# Side-Chain Replacements in a Nanobody Interface with Bacterial Ribosomal Protein bS6

## The target surface and the starting design

The surface covered by the binder is mostly a patch of β-strands, where nonpolar and aromatic side chains sit among charged ones, with a short loop at its edge. It belongs to the small ribosomal subunit protein bS6 from Bacteria, and the binder is a nanobody (VHH) of 119 residues. Every structure and binding outcome below is estimated by computation from predicted interfaces; none has been measured.

Target, bS6: MKMRKYEMMVIFRPELSDEELDAQENLLKESVESKGGKWIETVKWGKRKFAYPIMKLTEGYYYIYYFYLPGSEVLNLKNEIKLNDKILRFMIVRKEEKRSVQ

Binder, starting design: QVKLQESGGGLVQPGGSLRLSCASSVPVFRFYGTGWYRQAPGKQRELVAGIFVGDPPRYADSVKGRFTISRDDAKNTVFLQMNSLTTEDTAVYYCNAQYVSRSEPGDYWGQGTQVTVSS

Structure prediction before any mutation:
Amino acid sequence: MKMRKYEMMVIFRPELSDEELDAQENLLKESVESKGGKWIETVKWGKRKFAYPIMKLTEGYYYIYYFYLPGSEVLNLKNEIKLNDKILRFMIVRKEEKRSVQ
Amino acid sequence: QVKLQESGGGLVQPGGSLRLSCASSVPVFRFYGTGWYRQAPGKQRELVAGIFVGDPPRYADSVKGRFTISRDDAKNTVFLQMNSLTTEDTAVYYCNAQYVSRSEPGDYWGQGTQVTVSS
């Protein structure tokens, strides 16, 4: 089970409160960690207008998450996220890591 | 720095075809959104065709069935195939990319390529 670093962009529905957005992050963190991953950090872009509507919405909250996850668990994570009705869209990209200094 | 460069514009007769290319300085598989916009003189810039992560390609009503957007990860390029062109398609066409990075999230635009449909 080799851990890889991932970058995940998530777009949340625009009506979520800050508290609801924090709860969504915690759910994602728990999902990652329950699959043997490790949460690294969260980057908030805030509410942004879309170039074209998503589900008839014109804006949403953009977040970028960084975490380690076994590569074999990425599909399981994607399938869980697809069931979350607070998430309009998401994208997971594997990040290359620089060689560790030993 | 994300840099986008359009090519493939030019003069074409009504009913003709053109293929626009948008070369990217970063991998296009990292775009969470990308597309083609156009602006005719005196008009607002409008979406022509777009690819947004998780969705099938979307098209303006005026170009459905005639235009096709595609993304080629191996060529690091976004394409717009334009068929059955009419004079109403005359505009400057711009490539757009929505790119994710921790330090430089952004909405990036090319400089545009002129498409002129005239007999």

Residues are numbered sequentially along each chain, so nanobody positions do not follow an antibody numbering scheme.

On the target, Met9, Ile11, Tyr62, Ile64, Met91 and Val93 supply much of the nonpolar strand surface. Trp45 lies in a strand too, while Tyr52 and Ile54 belong to the loop. Charge comes from Glu7, Glu41, Arg48 and Arg89, with Lys5 and Lys95 nearby.

In the starting model, the binder's CDR1 places Phe29 against target Val93, Tyr32 against Met9, Tyr62 and Met91, and Arg30 in a salt bridge with Glu7, though also near the like-charged Lys95. In CDR2, Phe52 covers Ile11, Tyr52, Ile54 and Arg89, Asp55 pairs with Arg89, and Arg58 lies on Tyr52, as does framework Leu47. In CDR3, Val100 meets Glu7, Met9 and Ile64, Arg102 pairs with Glu41, and Pro105 rests on Trp45.

Each variant below is compared with the template, meaning the best design so far.

## Phe31 to Asn

This single CDR1 replacement is predicted to destabilize the complex, and the template stays as it is. In the template, Phe31 makes only light contact with the target's Met91. With Asn31, the model no longer gives a reliable placement for the residue. Asparagine is smaller and polar, so it is probably a poorer neighbor for a nonpolar methionine.

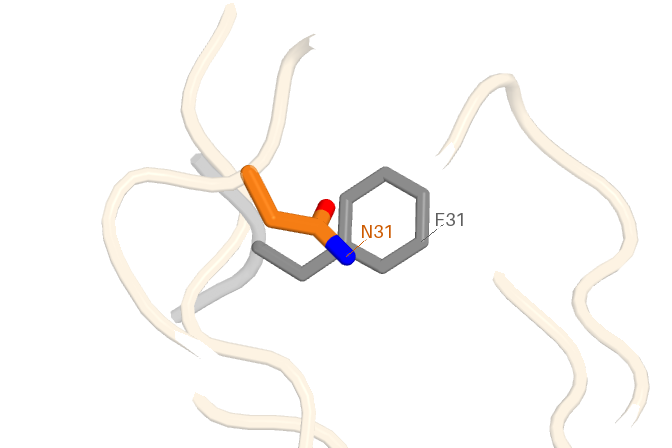
Close-up of Phe31 to Asn, with the old side chain in gray and the new one in orange; target residues would be blue, but none is close enough to be drawn. Dashes in these pictures mark polar contacts in a single prediction; the text follows the consensus of the predictions, so the two can differ.

## Phe31 to Tyr, Tyr32 to Arg and Phe52 to Trp

Together, these three replacements are predicted to destabilize the complex, so none is carried forward. The template's Phe31 touches target Met91 lightly, Tyr32 packs against Met9, Tyr62 and Met91, and Phe52 covers Ile11, Tyr52, Ile54 and Arg89 while its backbone hydrogen-bonds to Tyr52. None of the three new side chains can be placed with confidence. Arg32 may contribute by bringing charge to a largely nonpolar pocket, but the variant does not separate the three effects.

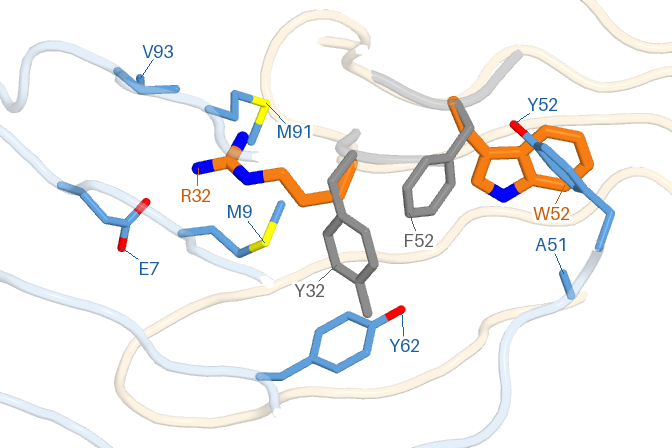
Close-up of Tyr32 to Arg and Phe52 to Trp, laid onto the earlier design's pose, with target residues Glu7, Met9, Ala51, Tyr52, Tyr62, Met91 and Val93.

## Phe52 to Val, Asp55 to Gly, Val100 to Leu and Ser101 to Ile

This variant, with two replacements in CDR2 and two in CDR3, is predicted to destabilize the complex, and the template is retained. Phe52 has its broad contact with the target's loop and Arg89, Asp55 its salt bridge with Arg89, and Val100 its packing on Glu7, Met9 and Ile64; Ser101 only grazes Trp45 and Ile64. The new interface is not predicted reliably. Gly55 has no charge to offer Arg89, which is one plausible source of the loss among four.

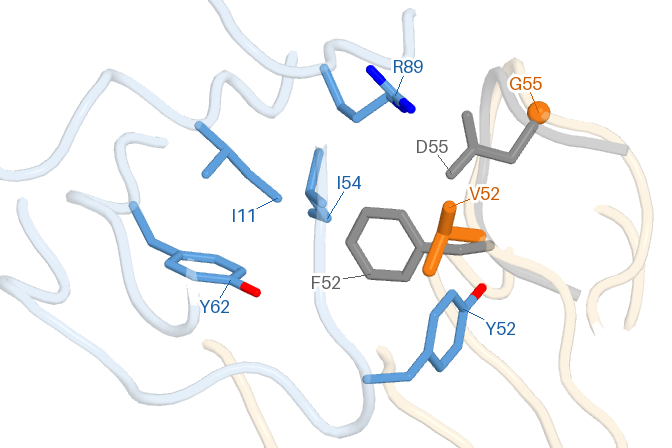
Close-up of Phe52 to Val and Asp55 to Gly, laid onto the earlier design's pose, with target residues Ile11, Tyr52, Ile54, Tyr62 and Arg89.

## Pro105 to Met

This lone CDR3 replacement is predicted to stabilize the complex by a large margin, and it becomes part of the template. Pro105 packs only on the target's Trp45, whereas Met105 reaches Trp45, Arg48 and Tyr62. Elsewhere, the binder's Val100 gains contact with Trp45, and Arg58 is no longer close to the like-charged Arg89. The likely benefit is methionine's larger nonpolar side chain, which covers more of this partly aromatic surface.

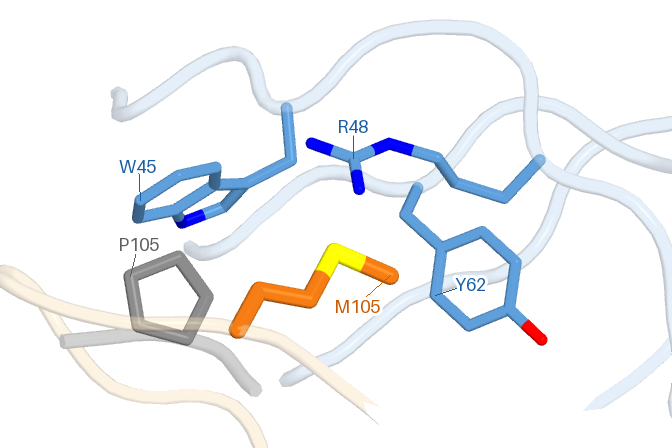
Close-up of Pro105 to Met, with target residues Trp45, Arg48 and Tyr62.

## Tyr32 to Phe

Made alone on the new template, this CDR1 replacement is predicted to destabilize the complex strongly, so Tyr32 stays. Tyr32 packs on the target's Met9, Tyr62 and Met91. Phe32 keeps both methionines, gives up Tyr62 and picks up Ile11. The lost contact with Tyr62 may matter, but so modest an exchange does not really explain so large an effect.

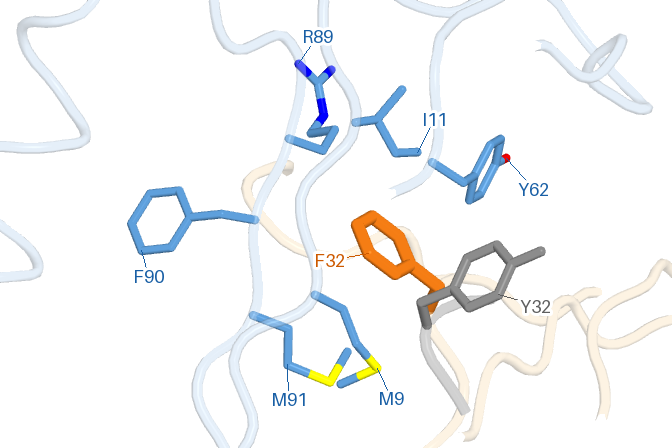
Close-up of Tyr32 to Phe, with target residues Met9, Ile11, Tyr62, Arg89, Phe90 and Met91.

## Arg30 to Val, Val53 to Met, Arg58 to Lys and Val100 to Gly

As a set, these replacements are predicted to stabilize the complex, and all four enter the template. Arg30 lies near the target's like-charged Lys95; Val30 instead touches Met91 lightly. Val53 packs on Met91 and makes a backbone hydrogen bond to Arg89, while Met53 packs on Met9, Ile11, Arg89, Phe90 and Met91. Lys58 keeps the packing of Arg58 on Tyr52. Gly100 retains only light contact with Glu7, Met9 and Ile64, where Val100 had packed on Met9, Trp45 and Ile64. The binder's Arg102 now also packs on Glu41, and Met105 on Met9. The larger nonpolar side chain at position 53 is a reasonable contributor, though the gain belongs to the set.

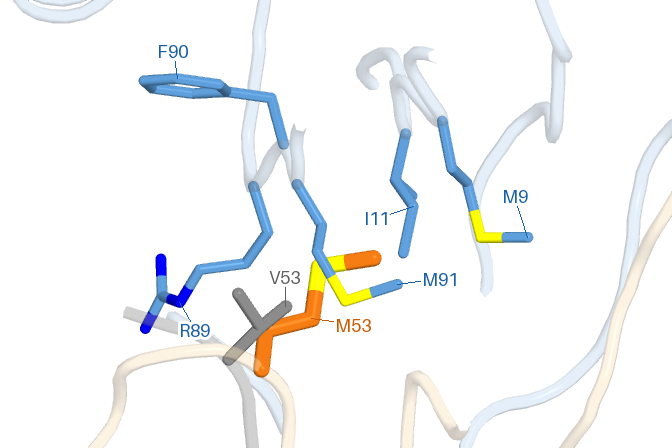
Close-up of Val53 to Met, with target residues Met9, Ile11, Arg89, Phe90 and Met91.

## Ile51 to Met

This CDR2 replacement is predicted to leave the stability of the complex about unchanged, and the template keeps Ile51. Either side chain makes only slight contact with the target's Tyr52. Since both are nonpolar and sit at the margin of the interface, a neutral result is unsurprising.

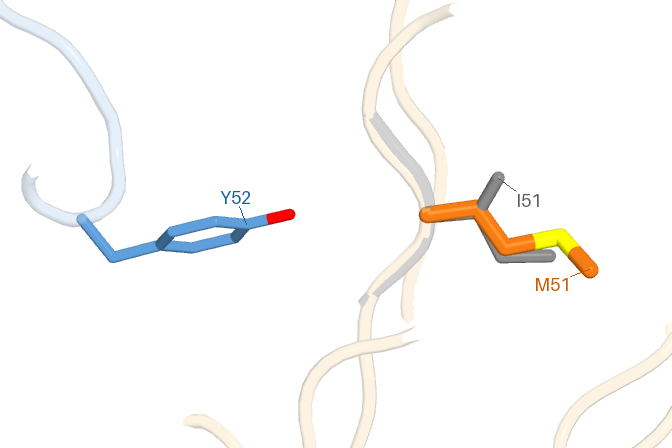
Close-up of Ile51 to Met, with target residue Tyr52.

## Gly50 to Lys, Phe52 to Tyr, Glu104 to Val and Gly106 to Trp

The combination is predicted to destabilize the complex strongly, and the template is unchanged. Phe52 packs on the target's Ile11 and Ile54, while the other three residues make only light contacts: Gly50 with Tyr52, Glu104 with Trp45 and Gly106 with Arg48. None of the four replacements has a dependable position in the model. Two glycines give way to much larger side chains, which may crowd the interface, but the individual contributions remain unresolved.

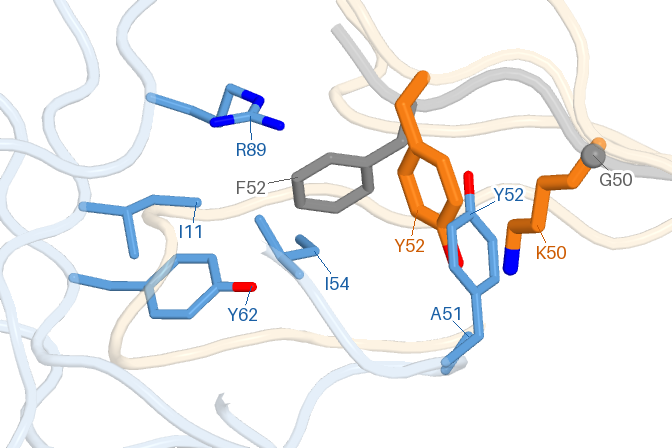
Close-up of Phe52 to Tyr and Gly50 to Lys, laid onto the earlier design's pose, with target residues Ile11, Ala51, Tyr52, Ile54, Tyr62 and Arg89.

## Asp55 to Asn, Ser101 to Ala, Glu104 to Arg and Gly106 to Phe

These four replacements are together predicted to destabilize the complex by a large margin, and none is kept. In the template, Asp55 packs on and forms a salt bridge with the target's Arg89, the backbone of Ser101 hydrogen-bonds to Trp45, Glu104 lightly meets Trp45, and Gly106 lies beside Arg48. The model finds no trustworthy arrangement for the replacements. Asn55 is neutral and cannot restore the salt bridge, which may account for part of the loss.

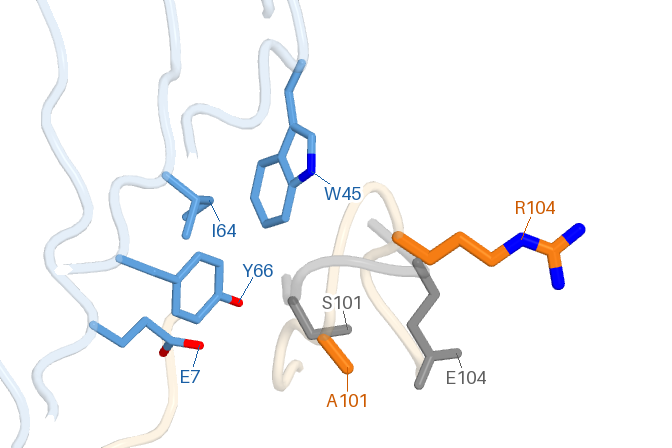
Close-up of Ser101 to Ala and Glu104 to Arg, with target residues Glu7, Trp45, Ile64 and Tyr66.

## Met105 to Pro

Returning this one CDR3 position to proline is predicted to destabilize the complex strongly, so Met105 remains in the template. There it packs on the target's Met9, Trp45, Arg48 and Tyr62. Pro105 has no confidently predicted contacts in this variant. Proline's smaller side chain probably cannot cover the same surface.

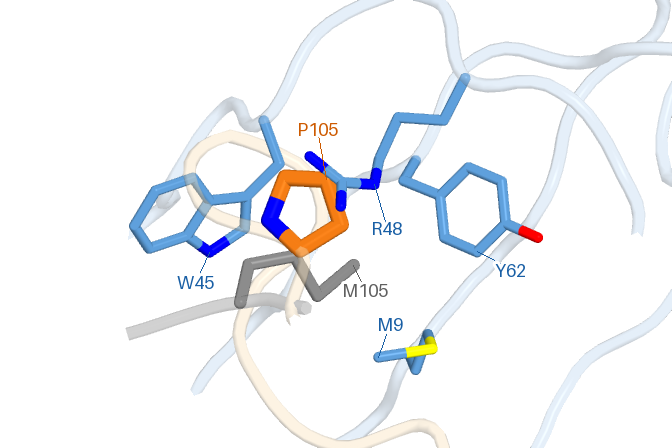
Close-up of Met105 to Pro, laid onto the earlier design's pose, with target residues Met9, Trp45, Arg48 and Tyr62.

## Gly106 to Val

A single replacement next to Met105, this too is predicted to destabilize the complex by a large margin, and Gly106 is retained. Glycine makes only a slight contact with the target's Arg48, and Val106 cannot be placed reliably. The added bulk may be poorly tolerated here, although the template's light contact does not itself account for the size of the effect.

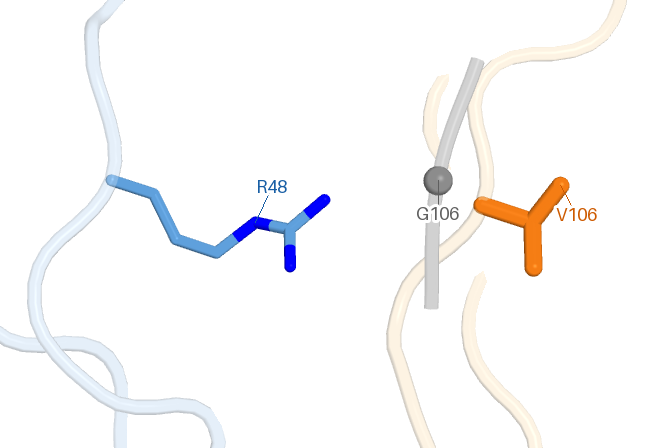
Close-up of Gly106 to Val, with target residue Arg48.

## Tyr32 to Phe, Gly54 to Ser and Ser103 to Thr

This trio is predicted to stabilize the complex, and all three replacements join the template. Phe32 retains Tyr32's packing on the target's Met9, Tyr62 and Met91. Position 54 has no steady target contact before or after, and position 103 touches Trp45 lightly in both forms. These nearly identical contacts do not explain the gain. Tyr32 to Phe gave the opposite result alone on an earlier template, where contact with Tyr62 was lost, so its effect appears to depend on the rest of the binder.

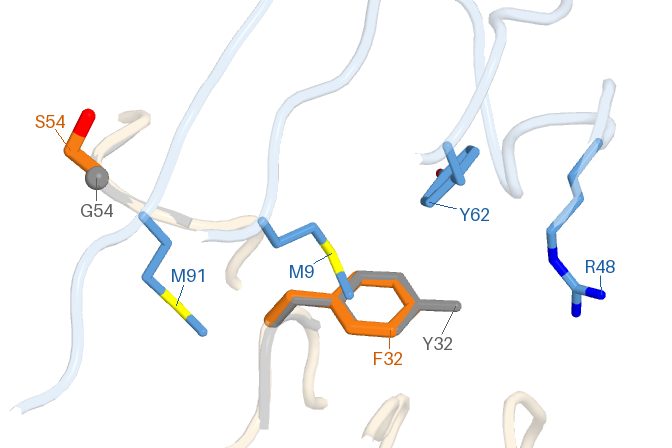
Close-up of Tyr32 to Phe and Gly54 to Ser, with target residues Met9, Arg48, Tyr62 and Met91.

## Val30 to Arg, Phe52 to Val, Met53 to Ile and Met105 to Pro

In combination, these replacements are predicted to destabilize the complex strongly, and the template stands. Arg30 forms a salt bridge with the target's Glu7 but again lies near Lys95. Val52 packs on Tyr52 and Ile54, with a backbone hydrogen bond to Tyr52, but loses Ile11 and Arg89. Ile53 gives up Met9 and Ile11, and Pro105 keeps only Trp45 of Met105's five partners.

Elsewhere in the binder, Phe32 exchanges Met91 for Trp45, Ser101 loses its backbone hydrogen bond to Trp45, and Gln98 gains hydrogen bonds to Tyr62 and the backbone of Lys49. Smaller side chains at 52 and 105 probably leave nonpolar surface less well covered, outweighing the new polar contacts.

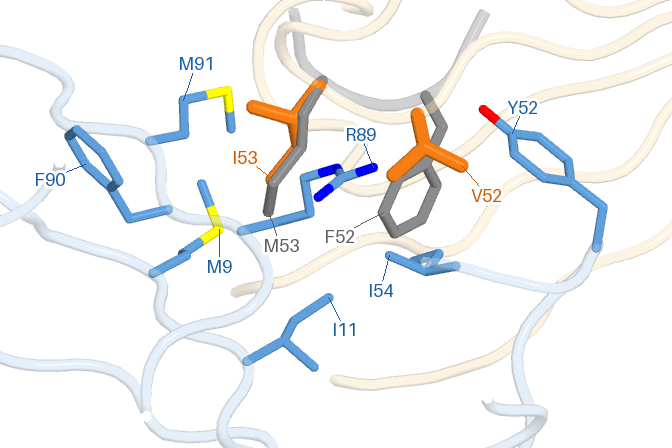
Close-up of Met53 to Ile and Phe52 to Val, with target residues Met9, Ile11, Tyr52, Ile54, Arg89, Phe90 and Met91.

## Gly100 to Ala

This small CDR3 replacement is predicted to destabilize the complex, and Gly100 stays. Both residues touch the target's Glu7, Met9 and Ile64 only lightly. The visible change is at binder Met105, which loses its packing on Met9. Even alanine's small side chain may disturb the neighboring packing.

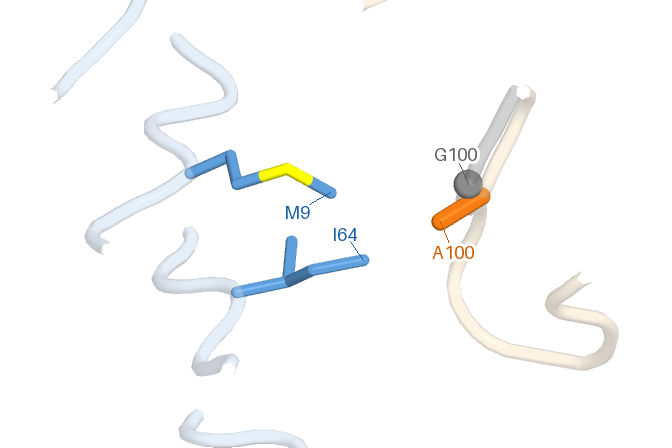
Close-up of Gly100 to Ala, with target residues Met9 and Ile64.

## Phe32 to Tyr, Phe52 to Val and Met105 to Pro

The three replacements together are predicted to destabilize the complex by a large margin, leaving the template as before. Phe32 packs on the target's Met9, Tyr62 and Met91; Phe52 on Ile11, Ile54 and Arg89; and Met105 on Met9, Trp45, Arg48, Tyr62 and Ile64. No new contacts are predicted with confidence. Reduced nonpolar coverage from Val52 and Pro105 is a likely factor, but the shares cannot be divided.

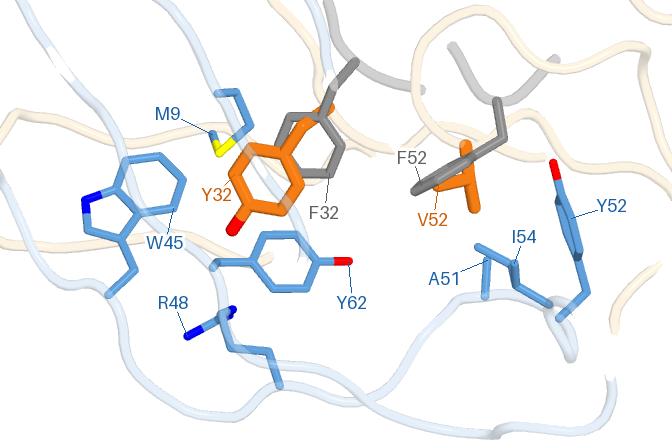
Close-up of Phe32 to Tyr and Phe52 to Val, with target residues Met9, Trp45, Arg48, Ala51, Tyr52, Ile54 and Tyr62.

## Arg102 to Asn

This CDR3 replacement is predicted to have little effect on the stability of the complex, and the template keeps Arg102. Arginine packs on the target's Glu41 and Tyr66 and forms a salt bridge with Glu41, but it also sits near the like-charged Lys5. Asn102 retains the packing on Tyr66 and the backbone hydrogen bond to it. Losing the attraction to Glu41 may be offset by losing the repulsion from Lys5.

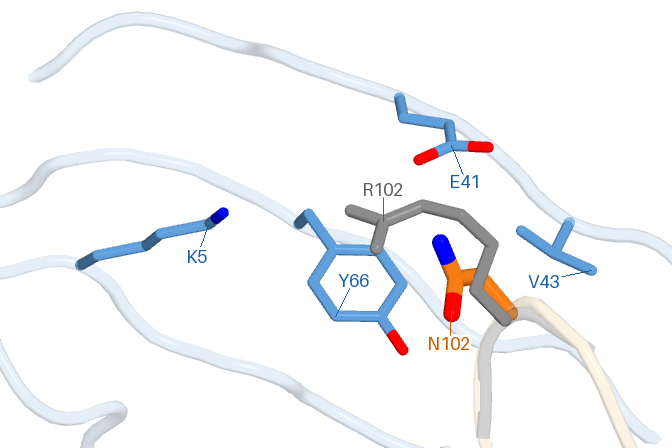
Close-up of Arg102 to Asn, with target residues Lys5, Glu41, Val43 and Tyr66.

## The best design overall

The best design is the template established by the variant carrying Phe32, Ser54 and Thr103. It also contains Val30, Met53, Lys58, Gly100 and Met105. Its complex is predicted to be far more stable than that of the starting design, and its modelled interface is confident.

Final binder: QVKLQESGGGLVQPGGSLRLSCASSVPVFVFFGTGWYRQAPGKQRELVAGIFMSDPPKYADSVKGRFTISRDDAKNTVFLQMNSLTTEDTAVYYCNAQYGSRTEMGDYWGQGTQVTVSS

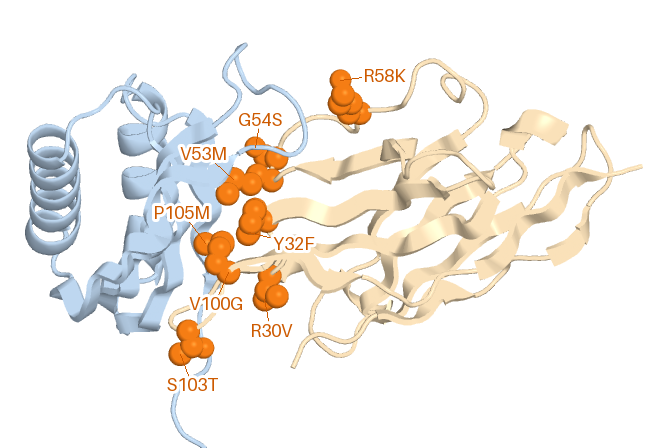
The whole final complex, with the target in pale blue, the binder in pale orange, and the side chains that differ from the starting design as orange spheres.

## What this target wants from a binder

The predictions favor a broad nonpolar contact supported by a few well-placed polar ones. The clearest lesson is at binder position 105, where methionine spans Met9, Trp45, Arg48, Tyr62 and Ile64 of the target. Exchanging proline and methionine there has a large predicted effect in both directions, even as a single replacement.

Next to it, position 106 is best left as glycine: valine alone is strongly unfavorable, and the variants with phenylalanine or tryptophan there also fare badly. Glycine also looks preferable at position 100, where alanine alone is worse; its original replacement of valine succeeded only as part of a set.

In CDR2, the models favor a large nonpolar side chain at 53, where methionine covers Met9, Ile11 and Met91, and phenylalanine at 52, facing Ile11 and Ile54. Variants with valine, tyrosine or tryptophan at 52 all lose, but always alongside other replacements. An acidic residue at 55 suits Arg89; glycine and asparagine there appear only in losing combinations. At 58, either arginine or lysine can pack on Tyr52.

In CDR1, an aromatic residue at 32 suits Met9, Tyr62 and Met91, with the choice between tyrosine and phenylalanine depending on the rest of the binder. Phenylalanine at 31 is preferred to asparagine. Valine at 30 avoids placing a positive charge near Lys95, though its own contribution is not isolated. Phe29 and Leu47, which pack on Val93 and Tyr52, are never varied, so their importance is untested.

Some positions are more forgiving: 51 accepts isoleucine or methionine, and 102 accepts arginine or asparagine, with little predicted change. Overall, the predictions advise against shrinking the nonpolar contact at 105, adding bulk at 100 or 106, and, with less certainty, removing the acidic partner of Arg89.